Client: What surface does my nanobody cover on its target, a bacterial DUF1653 domain-containing protein?

The target sequence is: MENRIFHPGDIVRHFKRERLTEGEKRTNRYLYQIVGPAVHSETREPLMVYQALYGDFGLYVRPYAMFCSEVDHKKYPDVKQKYRFEKV

The starting nanobody is: EVQLVESGGRLVRTGGSLRLSCAASGSTFRINEMGWFRQAPGKEREVVALIMIRSGVTWHADFVKGRFTISRDNAKNTVYLQMNSLKPEDTAVYYCAADTYDDDDDYWGQGTQVTVSS

A model of the two together, with the target as the first chain:
Amino acid sequence: MENRIFHPGDIVRHFKRERLTEGEKRTNRYLYQIVGPAVHSETREPLMVYQALYGDFGLYVRPYAMFCSEVDHKKYPDVKQKYRFEKV
Amino acid sequence: EVQLVESGGRLVRTGGSLRLSCAASGSTFRINEMGWFRQAPGKEREVVALIMIRSGVTWHADFVKGRFTISRDNAKNTVYLQMNSLKPEDTAVYYCAADTYDDDDDYWGQGTQVTVSS
């Protein structure tokens, strides 16, 4: 449970990183840095803001609960990672 | 829900040029990034080039820099790979792939064979 508390600056990996080849794992593909939790100013929905460490280094936001959710192992039965995003 | 169809792979001579195309159909509004990957017999699949669909930012692997260029035509939902100064080591099946904003799905095409003769 304590590794499920995210702080600004934490580096996390998306579960798709587990499926990269060894060559691709030498890059930052599917690594992200936590910017921090946020609240949608109009709807009050809790959100998580994070930044890709690859590509265009884009900022992304998604519902906090979805960010913390588990991998759908029925869809991805070969994935060992339990959660969609895990701290590195 | 997203379908990708590659075309343009063929036999070319060393030093030649070739342009691959990847047409996307279906729920294309979901696509965040597209790219080209290749796999030669007995080798791991490797990333060749990537493009962020909305921003247009590109990335190219070091082994193709200066020779290959990824580009897009968003009106046609099509991504291209211009391949110049081809070498025998570029021989592979080339795959188009797409990643979506929700990051739950990977979409892949069937592959197109590129063969570079001496």

Consultant: It covers a patch of helix, strand and loop that includes the target's basic K16, R29, R62, K75 and R84, the rings of H14, Y30, Y60 and Y76, and acidic E24 and D56. All structures and binding outcomes here are computed, not measured. Each variant is compared with the parent sequence, meaning the best design so far.

Client: Binder M52, in CDR2, rests against target D56. Does M52E make this a weaker binder?

Consultant: Yes, far weaker by prediction. No reliable bound arrangement emerges, so any reason is an inference, but glutamate would put one negative charge beside another.

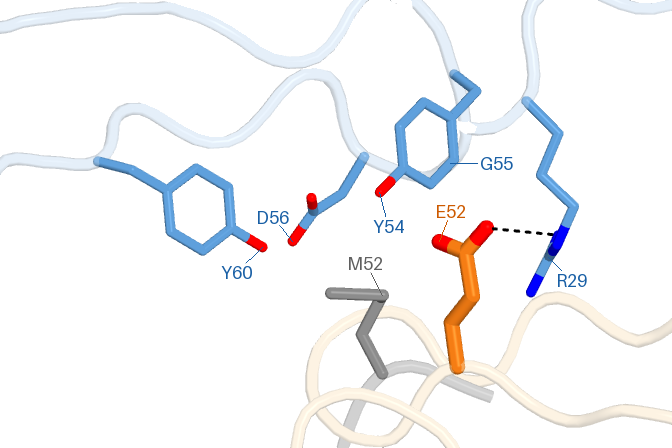
M52E is shown near target R29, D56 and Y60, with the old side chain gray, the new one orange and target residues blue. In every panel, a dashed line is a polar contact in that particular model; the text counts only contacts that most of the models share.

Client: Binder L50, also in CDR2, lies against target R29. What's the effect of L50E?

Consultant: Strongly negative, the predictions say, with no dependable pose. A salt bridge looks possible on paper, but leucine's nonpolar contact may suit this spot better than another acid near binder E33.

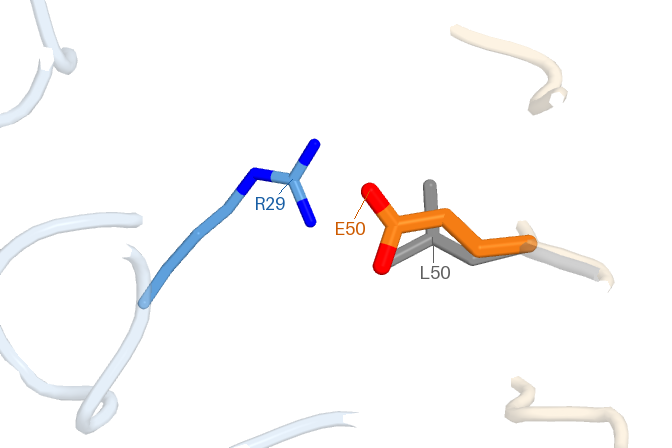
L50E is overlaid on the parent's pose beside target R29.

Client: Tell me whether M52K, replacing the methionine against target D56, affects binding.

Consultant: It seems to: predicted binding weakens sharply, and the placement becomes uncertain. Either charge fails here, which suggests that methionine's uncharged packing matters.

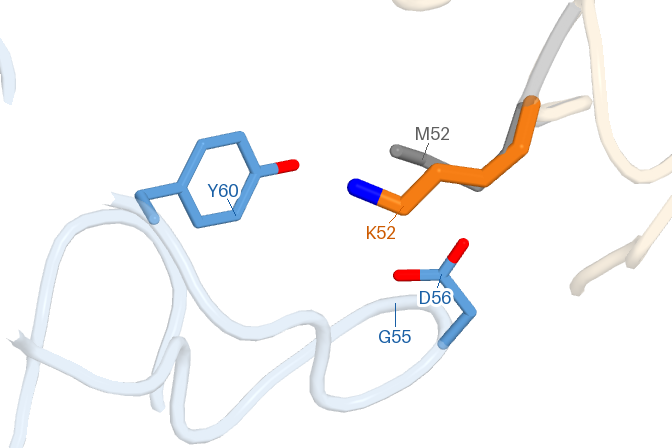
M52K is overlaid on the parent's pose near target G55, D56 and Y60.

Client: Binder S55 in CDR2 hydrogen-bonds to target D56. Does S55R improve complementarity?

Consultant: No, modelled binding is much worse, without a credible complex. Arginine is probably too long to reproduce serine's close hydrogen bond.

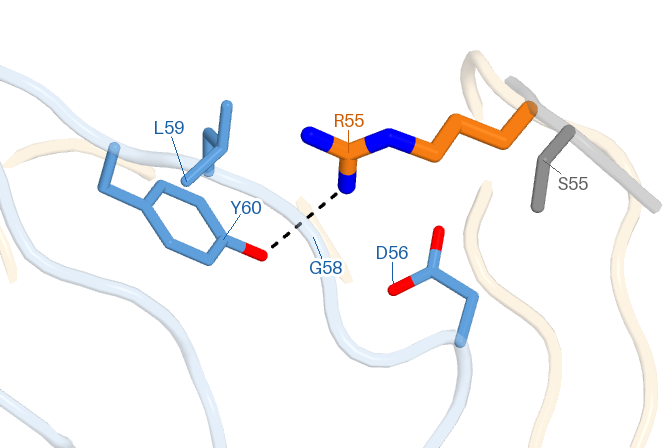
S55R is shown with target D56, G58, L59 and Y60.

Client: In CDR3, binder D103 touches and hydrogen-bonds to target H14, and forms salt bridges with target R62 and R84. Weaker or stronger with D103P?

Consultant: Much weaker, as computed, and the new contacts are uncertain. Proline removes the charge but also restricts the backbone, which may distort the loop.

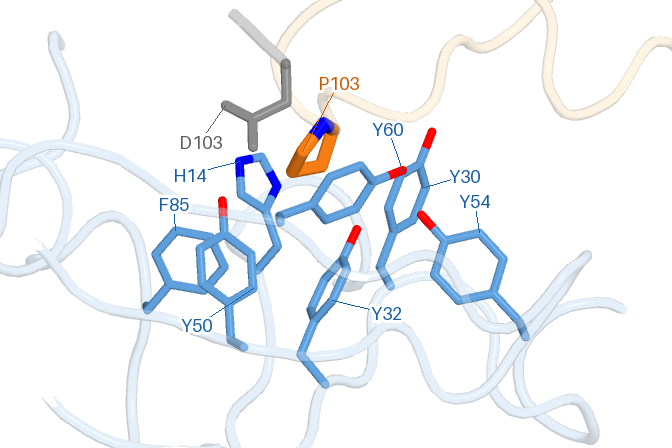
D103P is shown with target H14, Y30, Y32 and Y60.

Client: Binder D104 pairs with target R84, and its backbone hydrogen-bonds to target Y76. Might D104P weaken binding?

Consultant: Yes, a large loss is predicted, with no settled pose. The lost salt bridge, a stiffened backbone or both could be responsible.

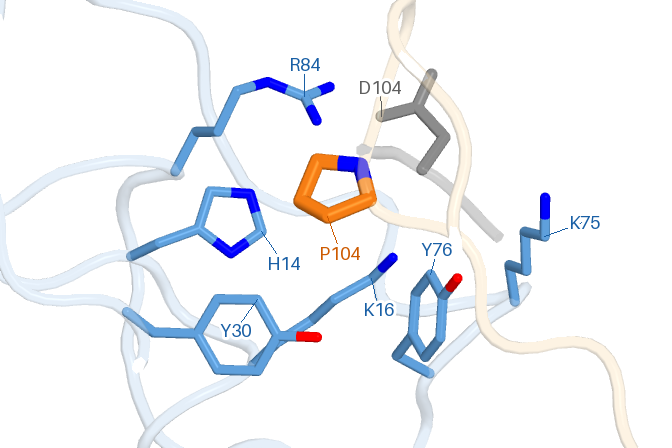
D104P is overlaid on the parent's pose near target K16, Y76 and R84.

Client: Back at binder M52, against target D56, what's the effect of M52R?

Consultant: Strongly negative in the predictions, with no trustworthy fit. Glutamate, lysine and arginine all fail, so this position probably needs a nonpolar surface despite the neighboring acid.

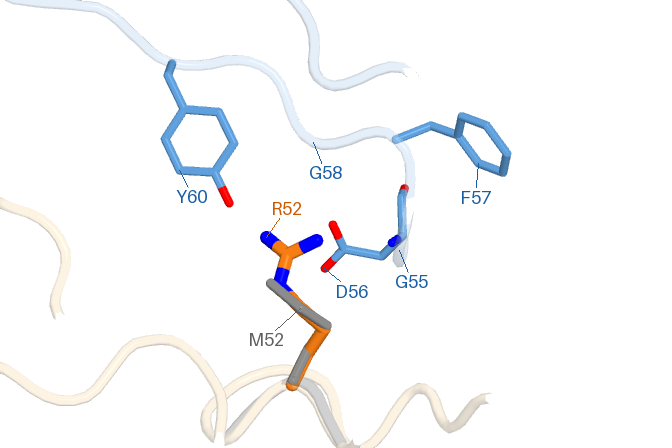
M52R is overlaid on the parent's pose near target G55, D56 and F57.

Client: Binder E33 in CDR1 forms a salt bridge with target R29. Tell me whether E33W affects binding.

Consultant: It appears to: computed binding falls steeply, and the complex is poorly defined. Tryptophan gives up the charge pair and may also crowd the site.

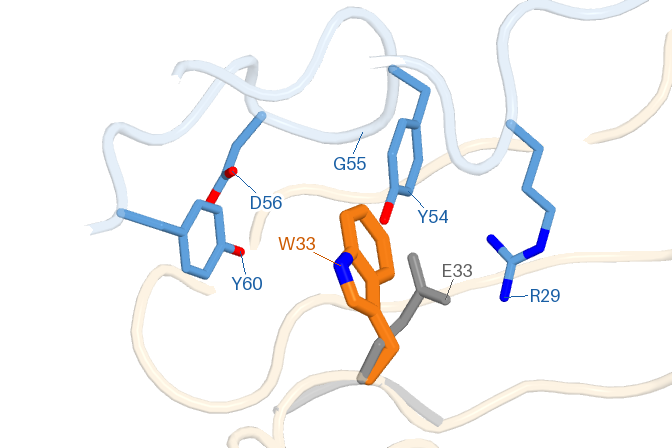
E33W is overlaid on the parent's pose near target R29, Y54 and Y60.

Client: Binder D105 in CDR3 pairs with target K75, while its backbone hydrogen-bonds to target K16. Does D105Y improve the fit?

Consultant: No, binding is expected to be far worse, with no convincing arrangement. A bulky neutral ring is probably a poor substitute for a small acid beside these lysines.

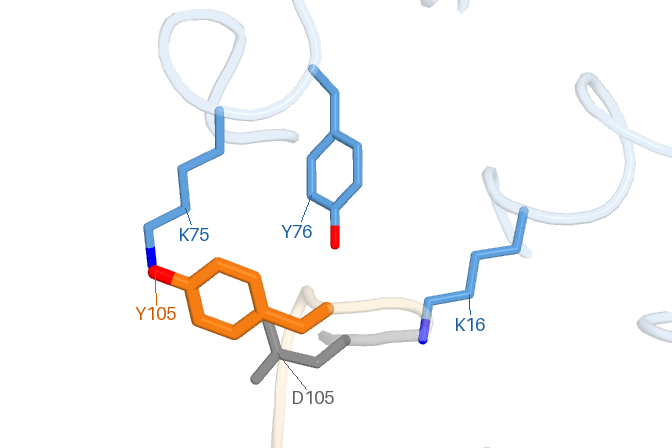
D105Y is shown with target K16, K75 and Y76.

Client: Weaker or stronger with E33Q, at the glutamate that pairs with target R29?

Consultant: Far weaker, by prediction, and without a reliable pose. Glutamine keeps roughly the same size and shape, which points to the negative charge as what matters.

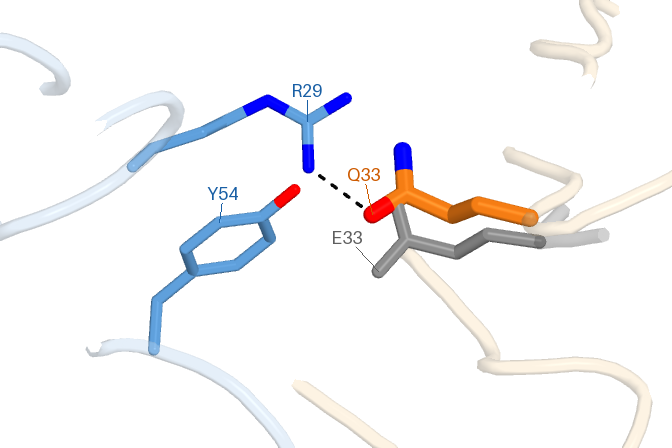
E33Q is shown with target R29 and Y54.

Client: I wonder whether D105Q, at the aspartate contacting target K75 and K16, makes a weaker binder.

Consultant: Yes, it is predicted to be weaker, though less drastically than with tyrosine. Binder Q105 keeps the backbone bond to target K16 but loses the salt bridge to K75, the likely cost. Elsewhere, binder L50 loses contact with target R29.

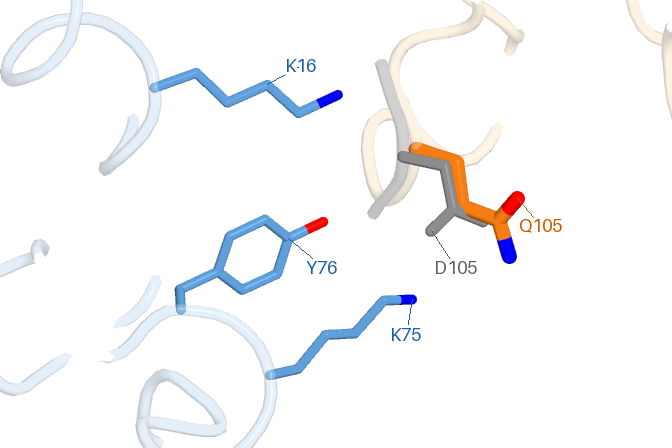
D105Q is shown with target K16, K75 and Y76.

Client: Binder V57 in CDR2 sits against target D56. What does V57S do to binding?

Consultant: The modelled effect is strongly negative, leaving the placement in doubt. Serine is smaller and polar, and probably cannot supply valine's packing.

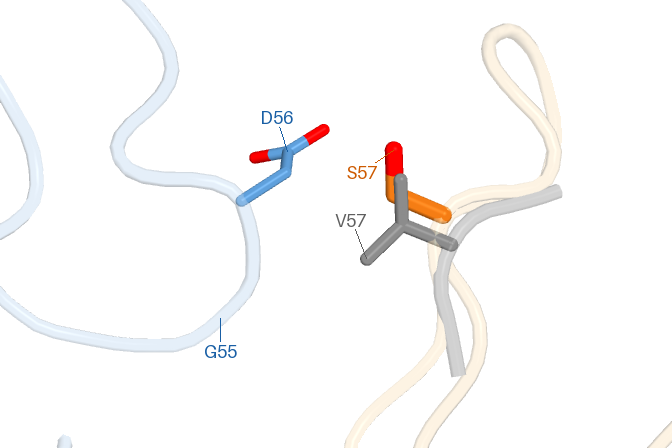
V57S is shown with target G55 and D56.

Client: Tell me whether E33K, at the binder's salt bridge to target R29, makes a difference.

Consultant: It seems to: predicted binding drops greatly, and no clear complex emerges. Lysine would likely repel the arginine, and every replacement tried here removes the acid and fails.

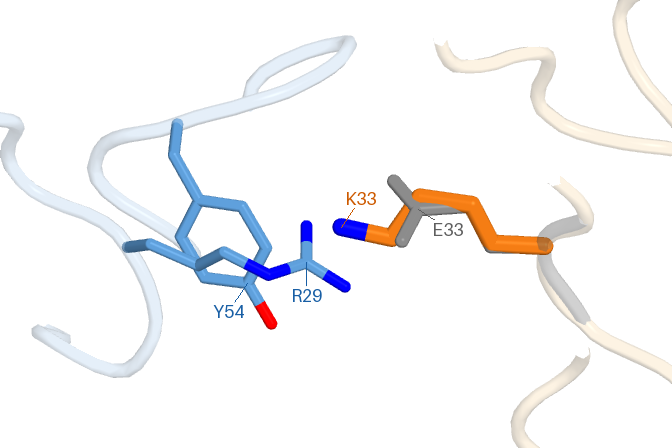
E33K is overlaid on the parent's pose near target R29 and Y54.

Client: Does V57R improve complementarity where the valine meets target D56?

Consultant: No, computed binding is much worse, with no dependable contacts to inspect. Taken with the serine result, this suggests a need for a compact nonpolar side chain.

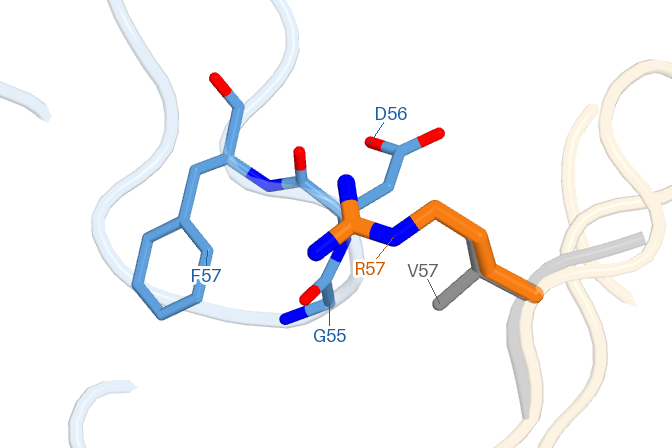
V57R is overlaid on the parent's pose near target G55, D56 and F57.

Client: Binder D102 in CDR3 only grazes target R62 and R84. Weaker or stronger with D102N?

Consultant: Stronger, the predictions say. Binder N102 makes a backbone hydrogen bond to target R62. Shedding a little-used charge may ease repulsion within this very acidic loop and let it settle closer. D102N is carried into the parent sequence.

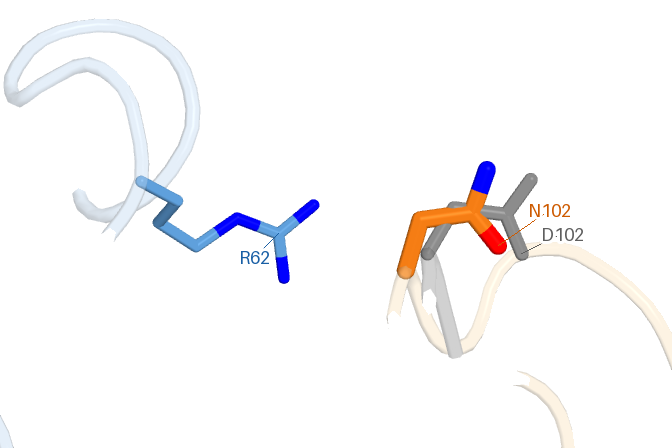
D102N is shown with target R62.

Client: In this new parent, binder S55 both touches and hydrogen-bonds to target D56. Would S55Y weaken binding?

Consultant: Yes, severely, as modelled, and the pose becomes unreliable. Tyrosine retains a hydroxyl, but its large ring probably does not fit where serine does.

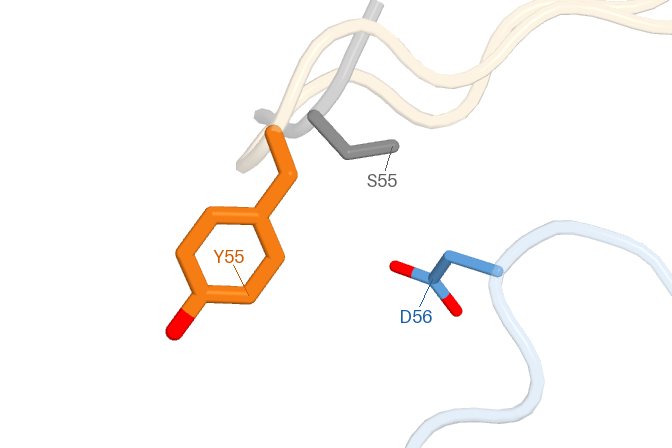
S55Y is shown with target D56.

Client: Binder D105 still contacts target K75 and K16. What's the effect of D105R?

Consultant: Strongly negative, by prediction, with no credible placement. Arginine brings positive charge toward the lysines. Alongside the tyrosine and glutamine results, this argues for an acid here.

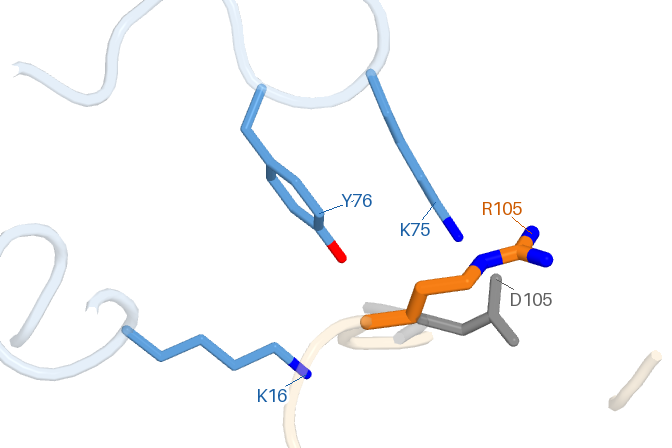
D105R is overlaid on the parent's pose near target K16, K75 and Y76.

Client: Tell me whether S55N, at the serine bonded to target D56, affects binding.

Consultant: Apparently so: expected binding is far weaker, and the contacts are uncertain. Asparagine can donate hydrogen bonds, but like arginine and tyrosine it is larger than serine, so space may be the limit.

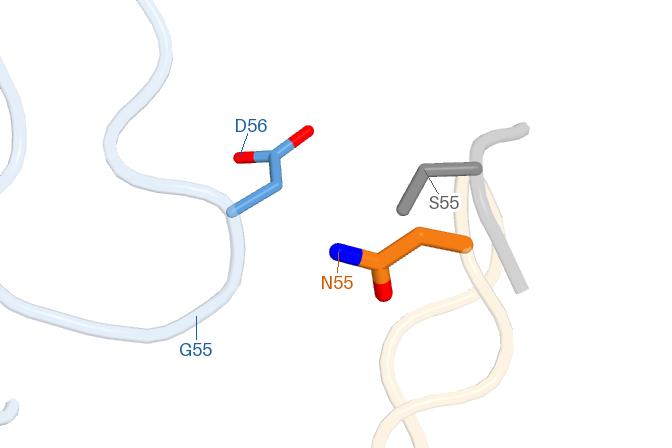
S55N is shown with target G55 and D56.

Client: Binder D103 touches and hydrogen-bonds to target H14, pairs with R62 and R84, and now has a backbone bond to target K16. Does D103A improve complementarity?

Consultant: Yes, predicted binding improves. Binder A103 gives up the salt bridges and the hydrogen bond to target H14, but nestles against target H14 and Y30 and keeps the backbone bond. Elsewhere, binder D99 gains a salt bridge to target R29, while binder L50 loses contact with that arginine.

A small methyl group may suit these rings better than a carboxylate crowded by other acids. That suggests proline's problem is its shape or rigidity, although that variant has a different parent. D103A is carried forward.

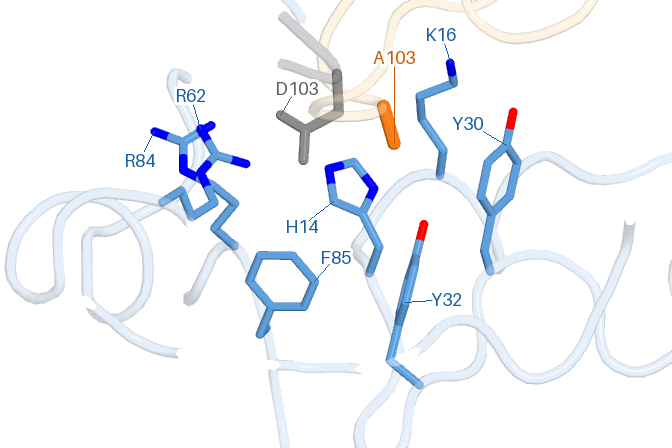
D103A is shown with target H14, K16, Y30, R62 and R84.

Client: Which design comes out best overall?

Consultant: D102N+D103A, which is predicted to bind far better than the starting nanobody, with a confidently modelled interface.

Its sequence is: EVQLVESGGRLVRTGGSLRLSCAASGSTFRINEMGWFRQAPGKEREVVALIMIRSGVTWHADFVKGRFTISRDNAKNTVYLQMNSLKPEDTAVYYCAADTYNADDDYWGQGTQVTVSS

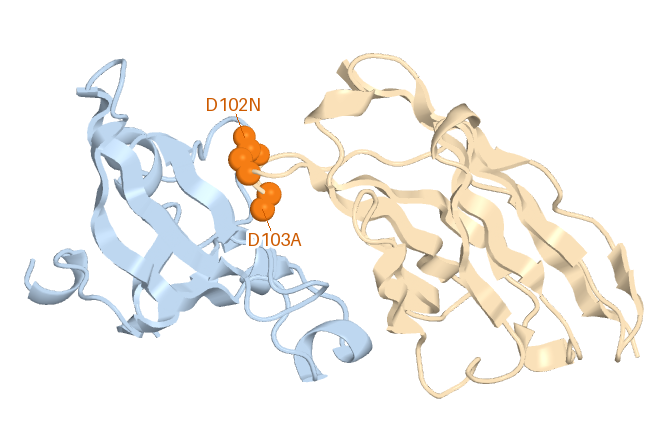
The whole final complex shows the target in pale blue and the binder in pale orange, with the D102N+D103A side chains as orange spheres.

Client: So what does this target want from a binder?

Consultant: The predictions favor acids placed directly against its basic residues. Binder E33 pairs with target R29 and binder D105 with target K75, and no tested replacement matches either. In the final model, binder D104 also pairs with target R62 and R84, the arginines that position 103 releases. Binder D99 pairs with target K16 and R29, and binder D106 with target K16 and R19, though neither position is tested.

Not every CDR3 position needs charge. The predictions prefer neutral asparagine at binder 102 and, alongside it, alanine at 103 against the target's rings.

Around target D56, they favor close fit from CDR2: small, hydrogen-bonding S55 with nonpolar M52 and V57. They also prefer leucine to glutamate at binder 50. What they advise against is proline at binder 103 or 104, a larger side chain at 55, losing the acid at 33 or 105, and adding positive charge to CDR2 merely because a target aspartate is nearby.